The target is the UPF0102 protein UV38_C0001G0144, from unclassified Candidatus Dependentiae.

Target sequence: MNQNAFIGHSGEIEVARYLQKQGYAVKAINHRCRGGEIDVIVENESVRAFVEVKTRSQLYFDITEVVTPAKQRKIIVASYHYNAHAGWPEDKSIRFDVAIVHSGPLGMEVSYYPHAFTPNAEWFS

Starting binder sequence: MTMKEMFEQLTPEEQEEARKAYGPFLDEVIANDGDLELIDIFIENLEEINPEAAKKLRKLFDKRKQ

Every structure here is predicted, and every verdict on binding is computed from those structures rather than measured.

## Round 1: Asn45

The p.Asn45His variant is compared with the starting binder, and its predicted binding is far better. Asn45, in the binder's third helix, hydrogen bonds to the backbone of target Arg34. Histidine keeps that bond and also rests against target Cys33 and His81, so its ring probably fills space that the smaller amide leaves open. Elsewhere, binder Asp40 gains a salt bridge to Arg34, Ile41 settles against the same arginine, and Glu48 gains close contact with target His85. This variant becomes the working design.

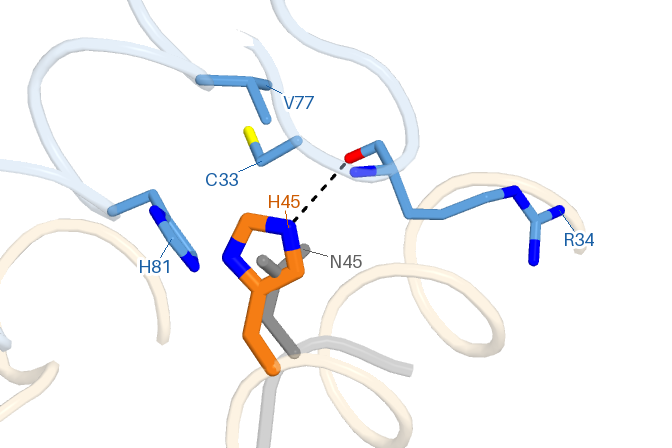
The p.Asn45His change beside target Cys33, Arg34, Val77 and His81, with the old side chain in gray, the new one in orange and target residues in blue. Only one of the repeated predictions is pictured each time, with dashes for its possible hydrogen bonds; the text follows the consensus of the predictions, so the two can differ.

## Round 2: Phe25

It would seem that p.Phe25Leu leaves predicted affinity much lower. Phe25, in the second helix, lies against target Tyr80. Leucine still touches that ring, but binder Tyr22 loses its own contact with it, and a new salt bridge from binder Glu37 to target Arg34 does not compensate. A broad aromatic face probably suits this surface better than a branched aliphatic chain. Phenylalanine stays.

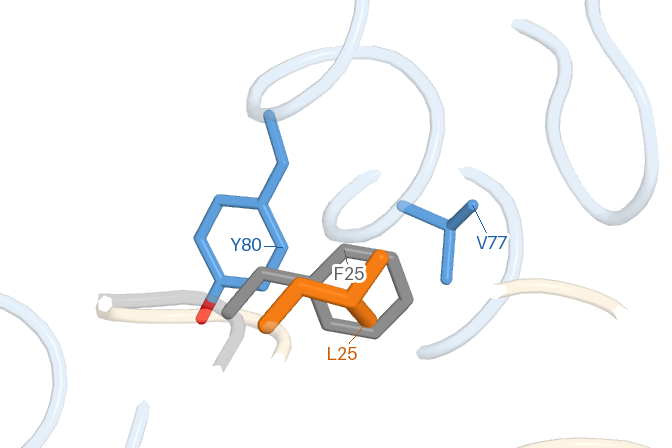
The p.Phe25Leu change beside target Val77 and Tyr80.

## Round 3: Glu37

Set against the working design, p.Glu37Gln is predicted to bind far more weakly. Glu37, in the third helix, forms a salt bridge with target Arg73. Glutamine has almost the same shape but no charge, and it only grazes the arginine; binder Tyr22 also loses contact with target His81. Because size hardly changes, the missing negative charge is the likely cause. Glutamate is kept.

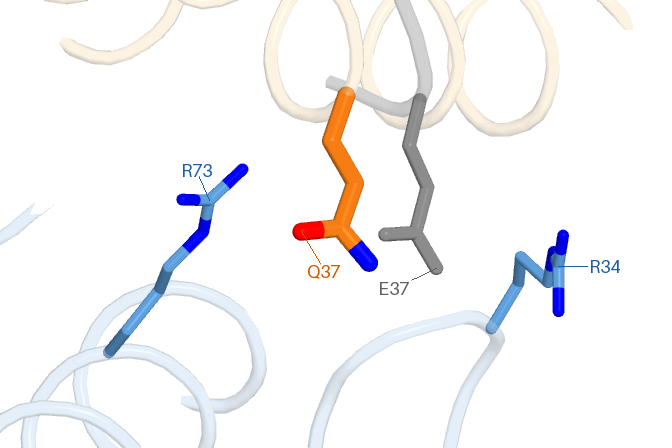
The p.Glu37Gln change beside target Arg34 and Arg73.

## Round 4: Ile41

Carrying p.Ile41Gln, the binder is expected to bind much worse than the working design. Ile41, in the third helix, presses against target Arg34. With glutamine, the prediction finds no reliable placement for the binder, so new contacts cannot be read. One plausible explanation is that the site needs a compact, nonpolar side chain and accommodates a longer, polar one poorly. The change is dropped.

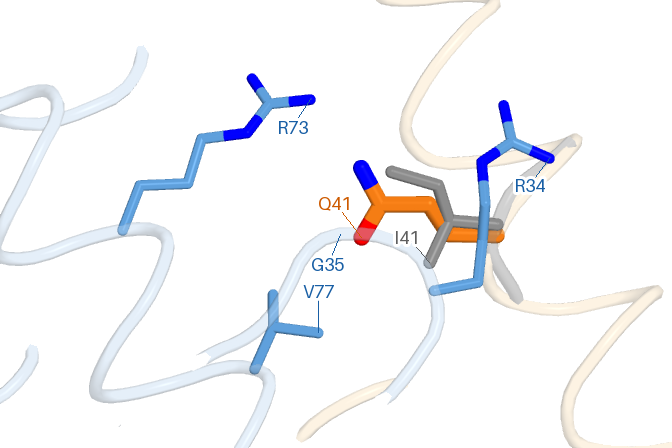
The p.Ile41Gln variant laid onto the earlier design's pose, beside target Arg34, Gly35, Arg73 and Val77.

## Round 5: Asp40

The p.Asp40Tyr variant is assessed next, and its computed binding is far worse. Asp40, in the third helix, pairs with the positive charge of target Arg34, whereas tyrosine finds no lasting partner. Binder Ile41 also loses Arg34, and Tyr22 loses target Tyr80 and His81. These wider losses suggest that the salt bridge helps seat the whole binder. Aspartate remains.

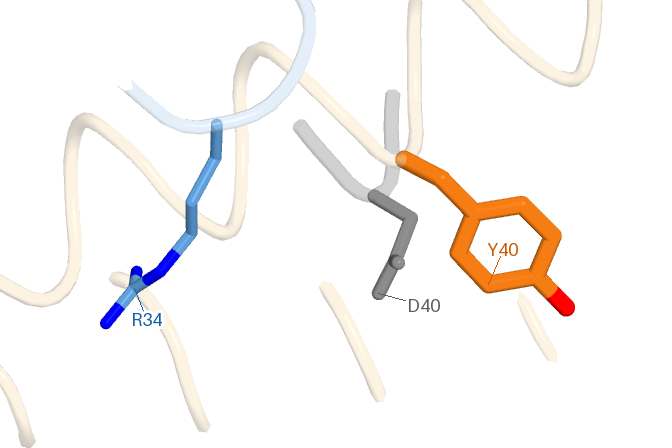
The p.Asp40Tyr change beside target Arg34.

## Round 6: Glu48

In the prediction, p.Glu48Asn appears to leave affinity much lower. Glu48, in the third helix, hydrogen bonds to target His81 and His85 and lies against the latter. Asparagine makes neither bond and only brushes His85, while binder Tyr22 loses His81. The shorter, neutral amide probably cannot replace a carboxylate held out toward the histidines. The working design is unchanged.

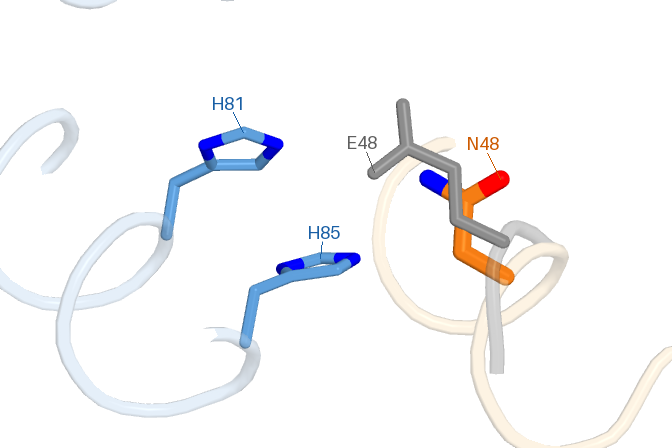
The p.Glu48Asn change beside target His81 and His85.

## Round 7: Asn50

Compared with the working design, p.Asn50Ser gives stronger predicted binding. Position 50 lies in a binder loop, and neither asparagine nor serine makes sustained contact with the target. The contacts therefore do not explain the gain, although an effect on the loop's conformation is possible. The change joins p.Asn45His in the working design.

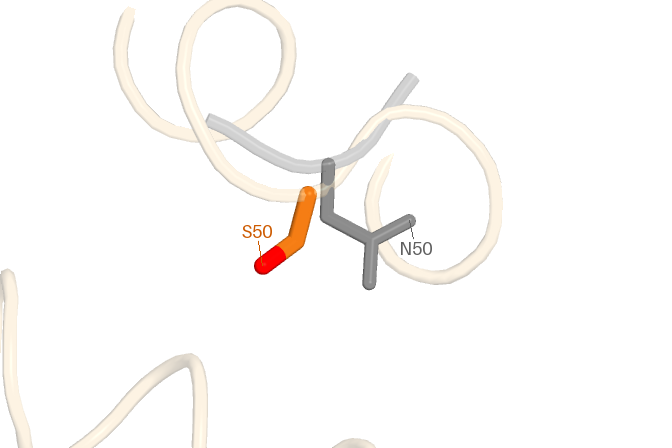
The p.Asn50Ser change, with no target residue close enough to be drawn.

## Round 8: Glu44

With p.Glu44Tyr, the binder is modelled to bind worse than the working design. Glu44, in the third helix, both lies along target Arg34 and forms a salt bridge with it. Tyrosine preserves the contact but cannot supply the charge, which probably accounts for the decline. Binder His45 gains contact with Arg34, but Tyr22 loses target His81, and Glu48 loses its hydrogen bond to His81 and its close fit against His85. Glutamate stays.

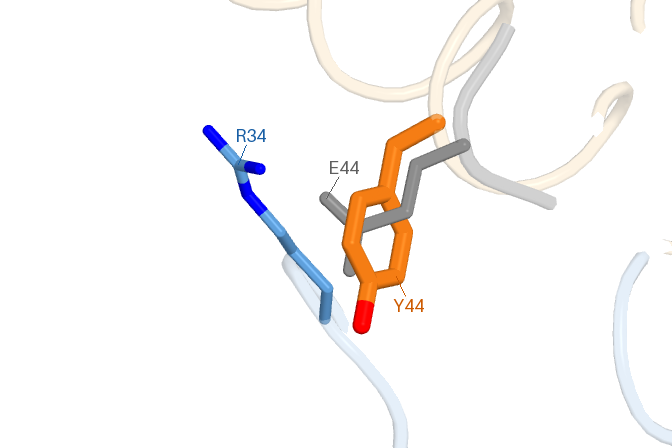
The p.Glu44Tyr change beside target Arg34.

## Round 9: Tyr22

When the p.Tyr22Glu variant is weighed against the working design, its predicted binding is far worse. Tyr22, in the second helix, covers Tyr80, His81 and Ala84 on a target helix. With glutamate, no dependable bound arrangement emerges. The likely reason is that a flexible, charged side chain cannot cover this patch as a ring does, and would be costly to bury there. Tyrosine is retained.

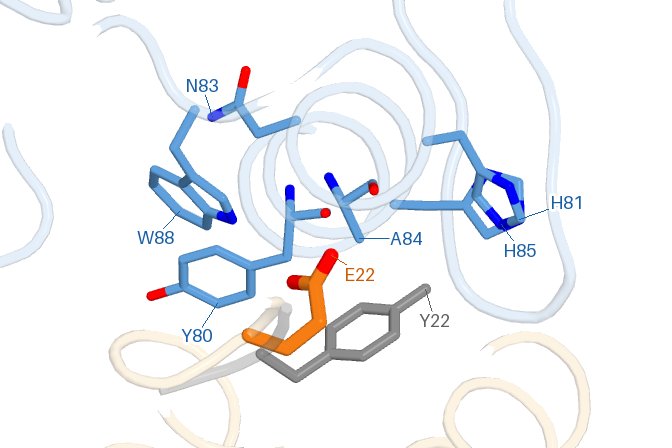
The p.Tyr22Glu variant laid onto the earlier design's pose, beside target Tyr80, His81, Ala84 and His85.

## Round 10: Glu16

It would seem that p.Glu16Ala leaves computed affinity about where it was. Glu16 belongs to the second helix but has no persistent contact with the target, and neither does alanine. Removing a charge that has no partner across the interface appears to cost little. The change is not carried forward.

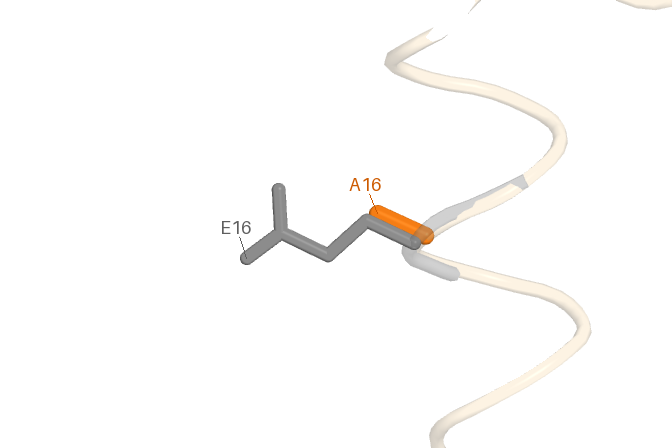
The p.Glu16Ala change, with no target residue close enough to be drawn.

## Round 11: Ile41

Against the working design, p.Ile41Tyr is far weaker in predicted binding. Isoleucine's contact with target Arg34 gives way to a complex whose geometry is uncertain. Tyrosine offers more nonpolar surface than glutamine did, yet fares poorly too, which suggests that shape matters at this position as well as polarity. Isoleucine stays.

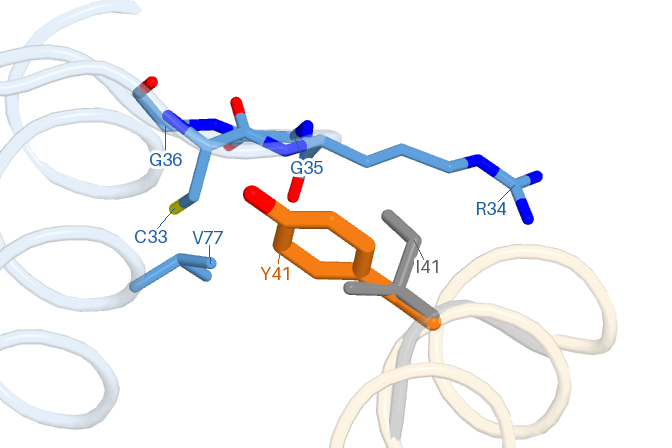
The p.Ile41Tyr variant laid onto the earlier design's pose, beside target Cys33, Arg34, Gly35 and Val77.

## Round 12: Phe25

Carrying p.Phe25Asp, the binder is predicted to bind far worse. In the current working design, Phe25 lies against target Val77 as well as Tyr80. Aspartate brings a short, charged side chain to this largely nonpolar patch, and the binder can no longer be placed with confidence. Taken with the leucine result, this points to a need for a large, flat hydrophobic group. The change is discarded.

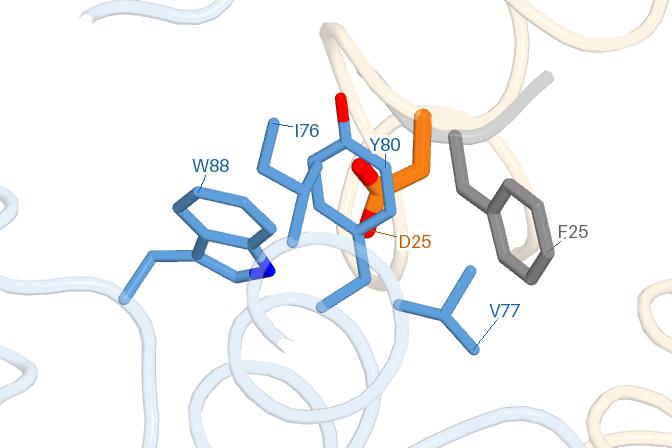
The p.Phe25Asp variant laid onto the earlier design's pose, beside target Ile76, Val77, Tyr80 and Trp88.

## Round 13: Glu44

The p.Glu44Val variant is compared with the working design, and its modelled binding is much worse. Like tyrosine, valine touches target Arg34 without forming a salt bridge. Binder Ile41 gains target Gly35, but Tyr22 loses target His81 and Pro24 loses target Tyr80. Both neutral replacements fall short, so the charge probably matters; valine's short reach and poorer fit to a helix may explain its larger penalty. Glutamate is again kept.

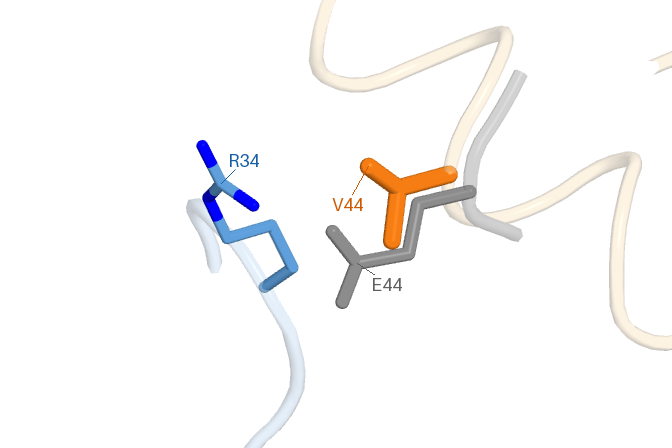
The p.Glu44Val change beside target Arg34.

## Round 14: Glu28

By prediction, p.Glu28Arg seems to leave affinity roughly unchanged. Glu28, in the second helix, touches target Tyr80 and hydrogen bonds to it. Arginine does the same, extends to target Pro119 and Trp123, and hydrogen bonds to the backbone of target Asn120. Either charge is evidently tolerated, perhaps because both side chains can engage the tyrosine. The added contacts bring no clear benefit, and the working design keeps glutamate.

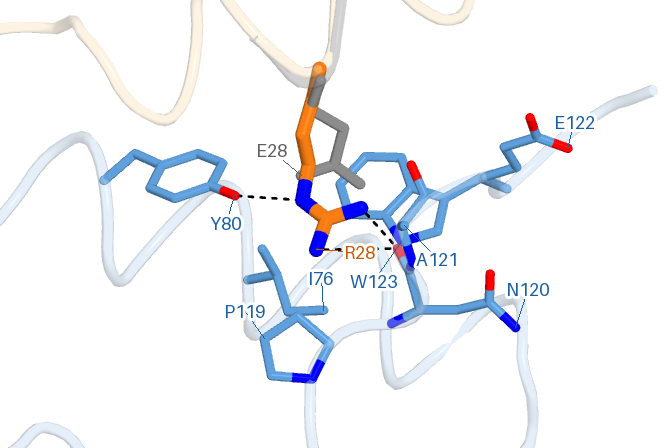
The p.Glu28Arg change beside target Tyr80, Pro119, Asn120 and Trp123.

## Round 15: Ile41

Relative to the working design, p.Ile41Trp gives far weaker computed binding. Where isoleucine fits against target Arg34, tryptophan leaves the binder without a trustworthy docked position. Glutamine, tyrosine and tryptophan differ greatly in chemistry, but all extend farther than isoleucine and lack its branch next to the backbone. Restricted space is a reasonable inference, although no smaller residue is tested. Ile41 remains.

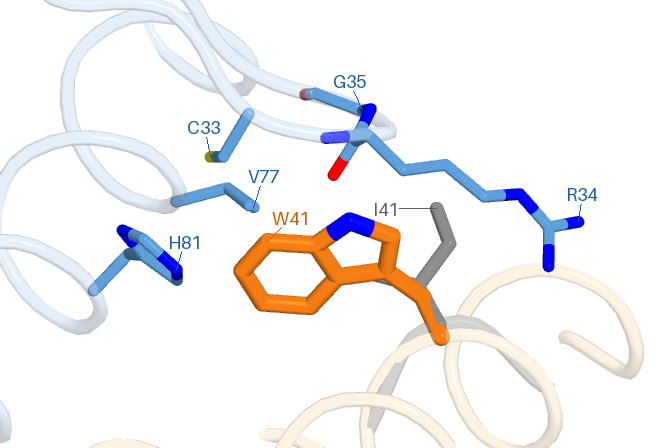
The p.Ile41Trp variant laid onto the earlier design's pose, beside target Cys33, Arg34, Gly35, Val77 and His81.

## Round 16: Leu38

With p.Leu38Met, the binder is expected to bind much like the working design. Leu38, in the third helix, rests against target Arg73. Methionine keeps this contact and reaches target Val77 and Trp123, while binder His45 gains contact with target Arg34. The cost of ordering a more flexible side chain may offset the extra surface covered. Leucine is retained.

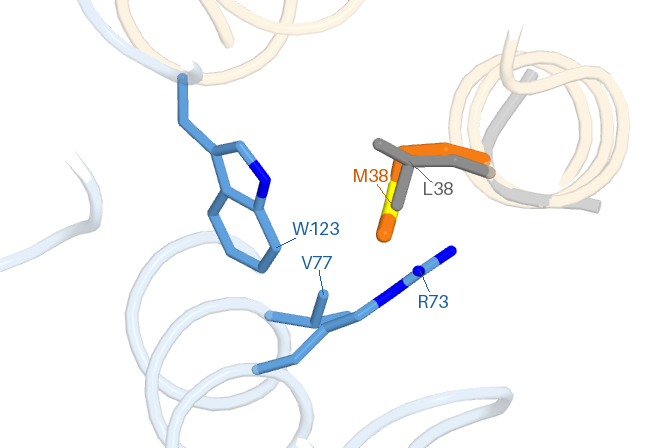
The p.Leu38Met change beside target Arg73, Val77 and Trp123.

## Round 17: His45

The p.His45Phe variant is assessed against the working design, and its predicted binding is about equivalent. Phenylalanine gives up histidine's hydrogen bond to the backbone of target Arg34, but keeps the contacts with target Cys33 and His81 and adds contacts with Arg34 and Val77. Binder Glu37 regains its salt bridge to target Arg73, which had lapsed in the working design's model, while Tyr22 loses His81 and Pro24 loses target Tyr80.

Asparagine has the hydrogen bond without a ring, and phenylalanine a ring without the bond. The comparison suggests that filling this site with a ring is what chiefly helps. Histidine stays.

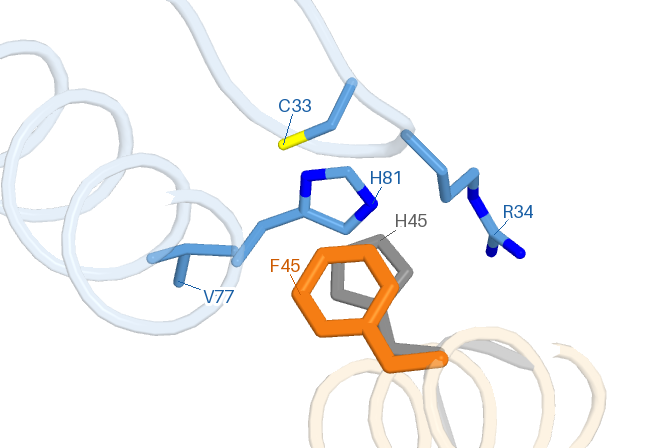
The p.His45Phe change beside target Cys33, Arg34, Val77 and His81.

## Round 18: Ala21

It would seem that p.Ala21Val leaves predicted affinity much lower. Ala21, in the second helix, hydrogen bonds through its backbone to target Trp88. Valine preserves the bond and adds contact with target Ala84, and binder Glu28 gains a hydrogen bond to target Asn120. However, binder Tyr22 loses target Tyr80 and His81, and Pro24 also loses Tyr80. The added bulk probably nudges the helix away from this aromatic surface. Alanine is kept.

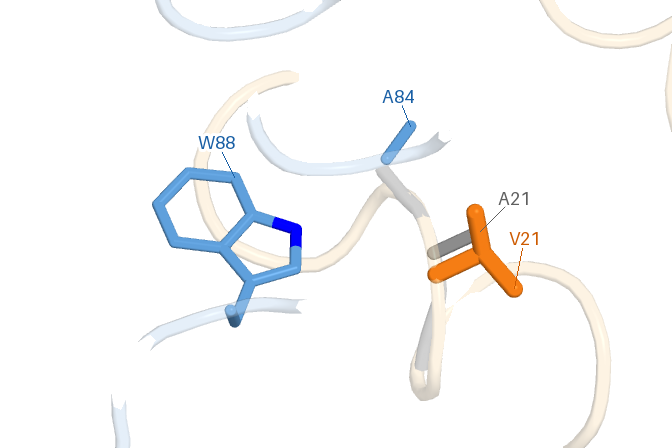
The p.Ala21Val change beside target Ala84 and Trp88.

## Round 19: Glu48

Beside the working design, p.Glu48Met is predicted to bind far more weakly. Glutamate's hydrogen bonds to target His81 and His85 disappear, methionine makes only glancing contact with His85, and binder Tyr22 loses His81. Methionine offers length without a polar tip, whereas asparagine offered polarity without length. The histidines probably call for both reach and a strong hydrogen bond acceptor. The change is not adopted.

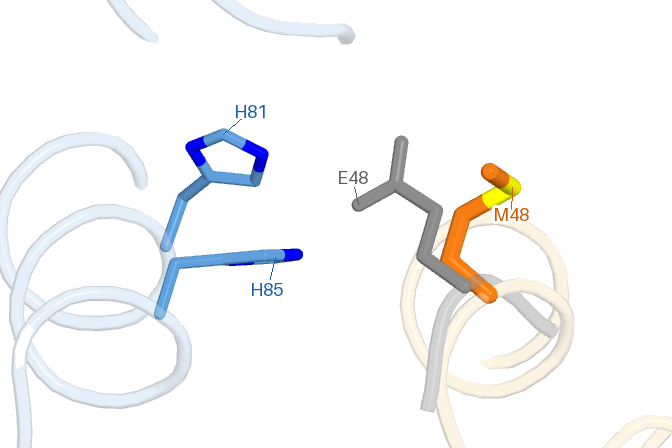
The p.Glu48Met change beside target His81 and His85.

## The final design

The best design overall carries p.Asn45His + p.Asn50Ser. It is predicted to bind far better than the starting binder, and its interface is modelled with confidence.

Final binder sequence: MTMKEMFEQLTPEEQEEARKAYGPFLDEVIANDGDLELIDIFIEHLEEISPEAAKKLRKLFDKRKQ

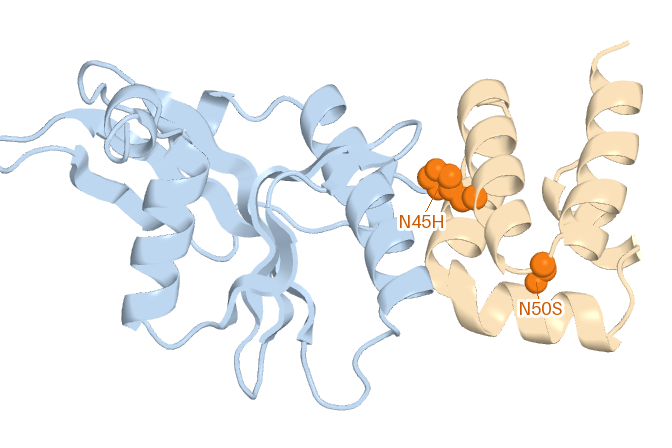
The whole final complex, with the target in pale blue, the binder in pale orange and the side chains that differ from the start as orange spheres.

## What the target wants from a binder

The predictions favor aromatic side chains at binder positions 22 and 25, covering the target helix from Val77 to Ala84, especially Tyr80. Beside them, position 21 does better as alanine than as the bulkier valine. In the third helix, they favor a compact isoleucine at 41 against target Arg34, and a ring at 45, either histidine or phenylalanine, between target Cys33 and His81.

Around these contacts, the predictions favor acidic side chains: binder Asp40 and Glu44 for target Arg34, Glu37 near target Arg73, and Glu48 for target His81 and His85. Binder Asp35 also pairs with Arg73, although its importance is untested. Serine is preferred to asparagine at binder position 50 for reasons the contacts do not reveal, while positions 16, 28 and 38 tolerate the replacements tried.

The changes to avoid are those that neutralize these acids, remove the rings at 22 and 25, or crowd positions 21 and 41. Touching more of the target does not by itself improve predicted binding.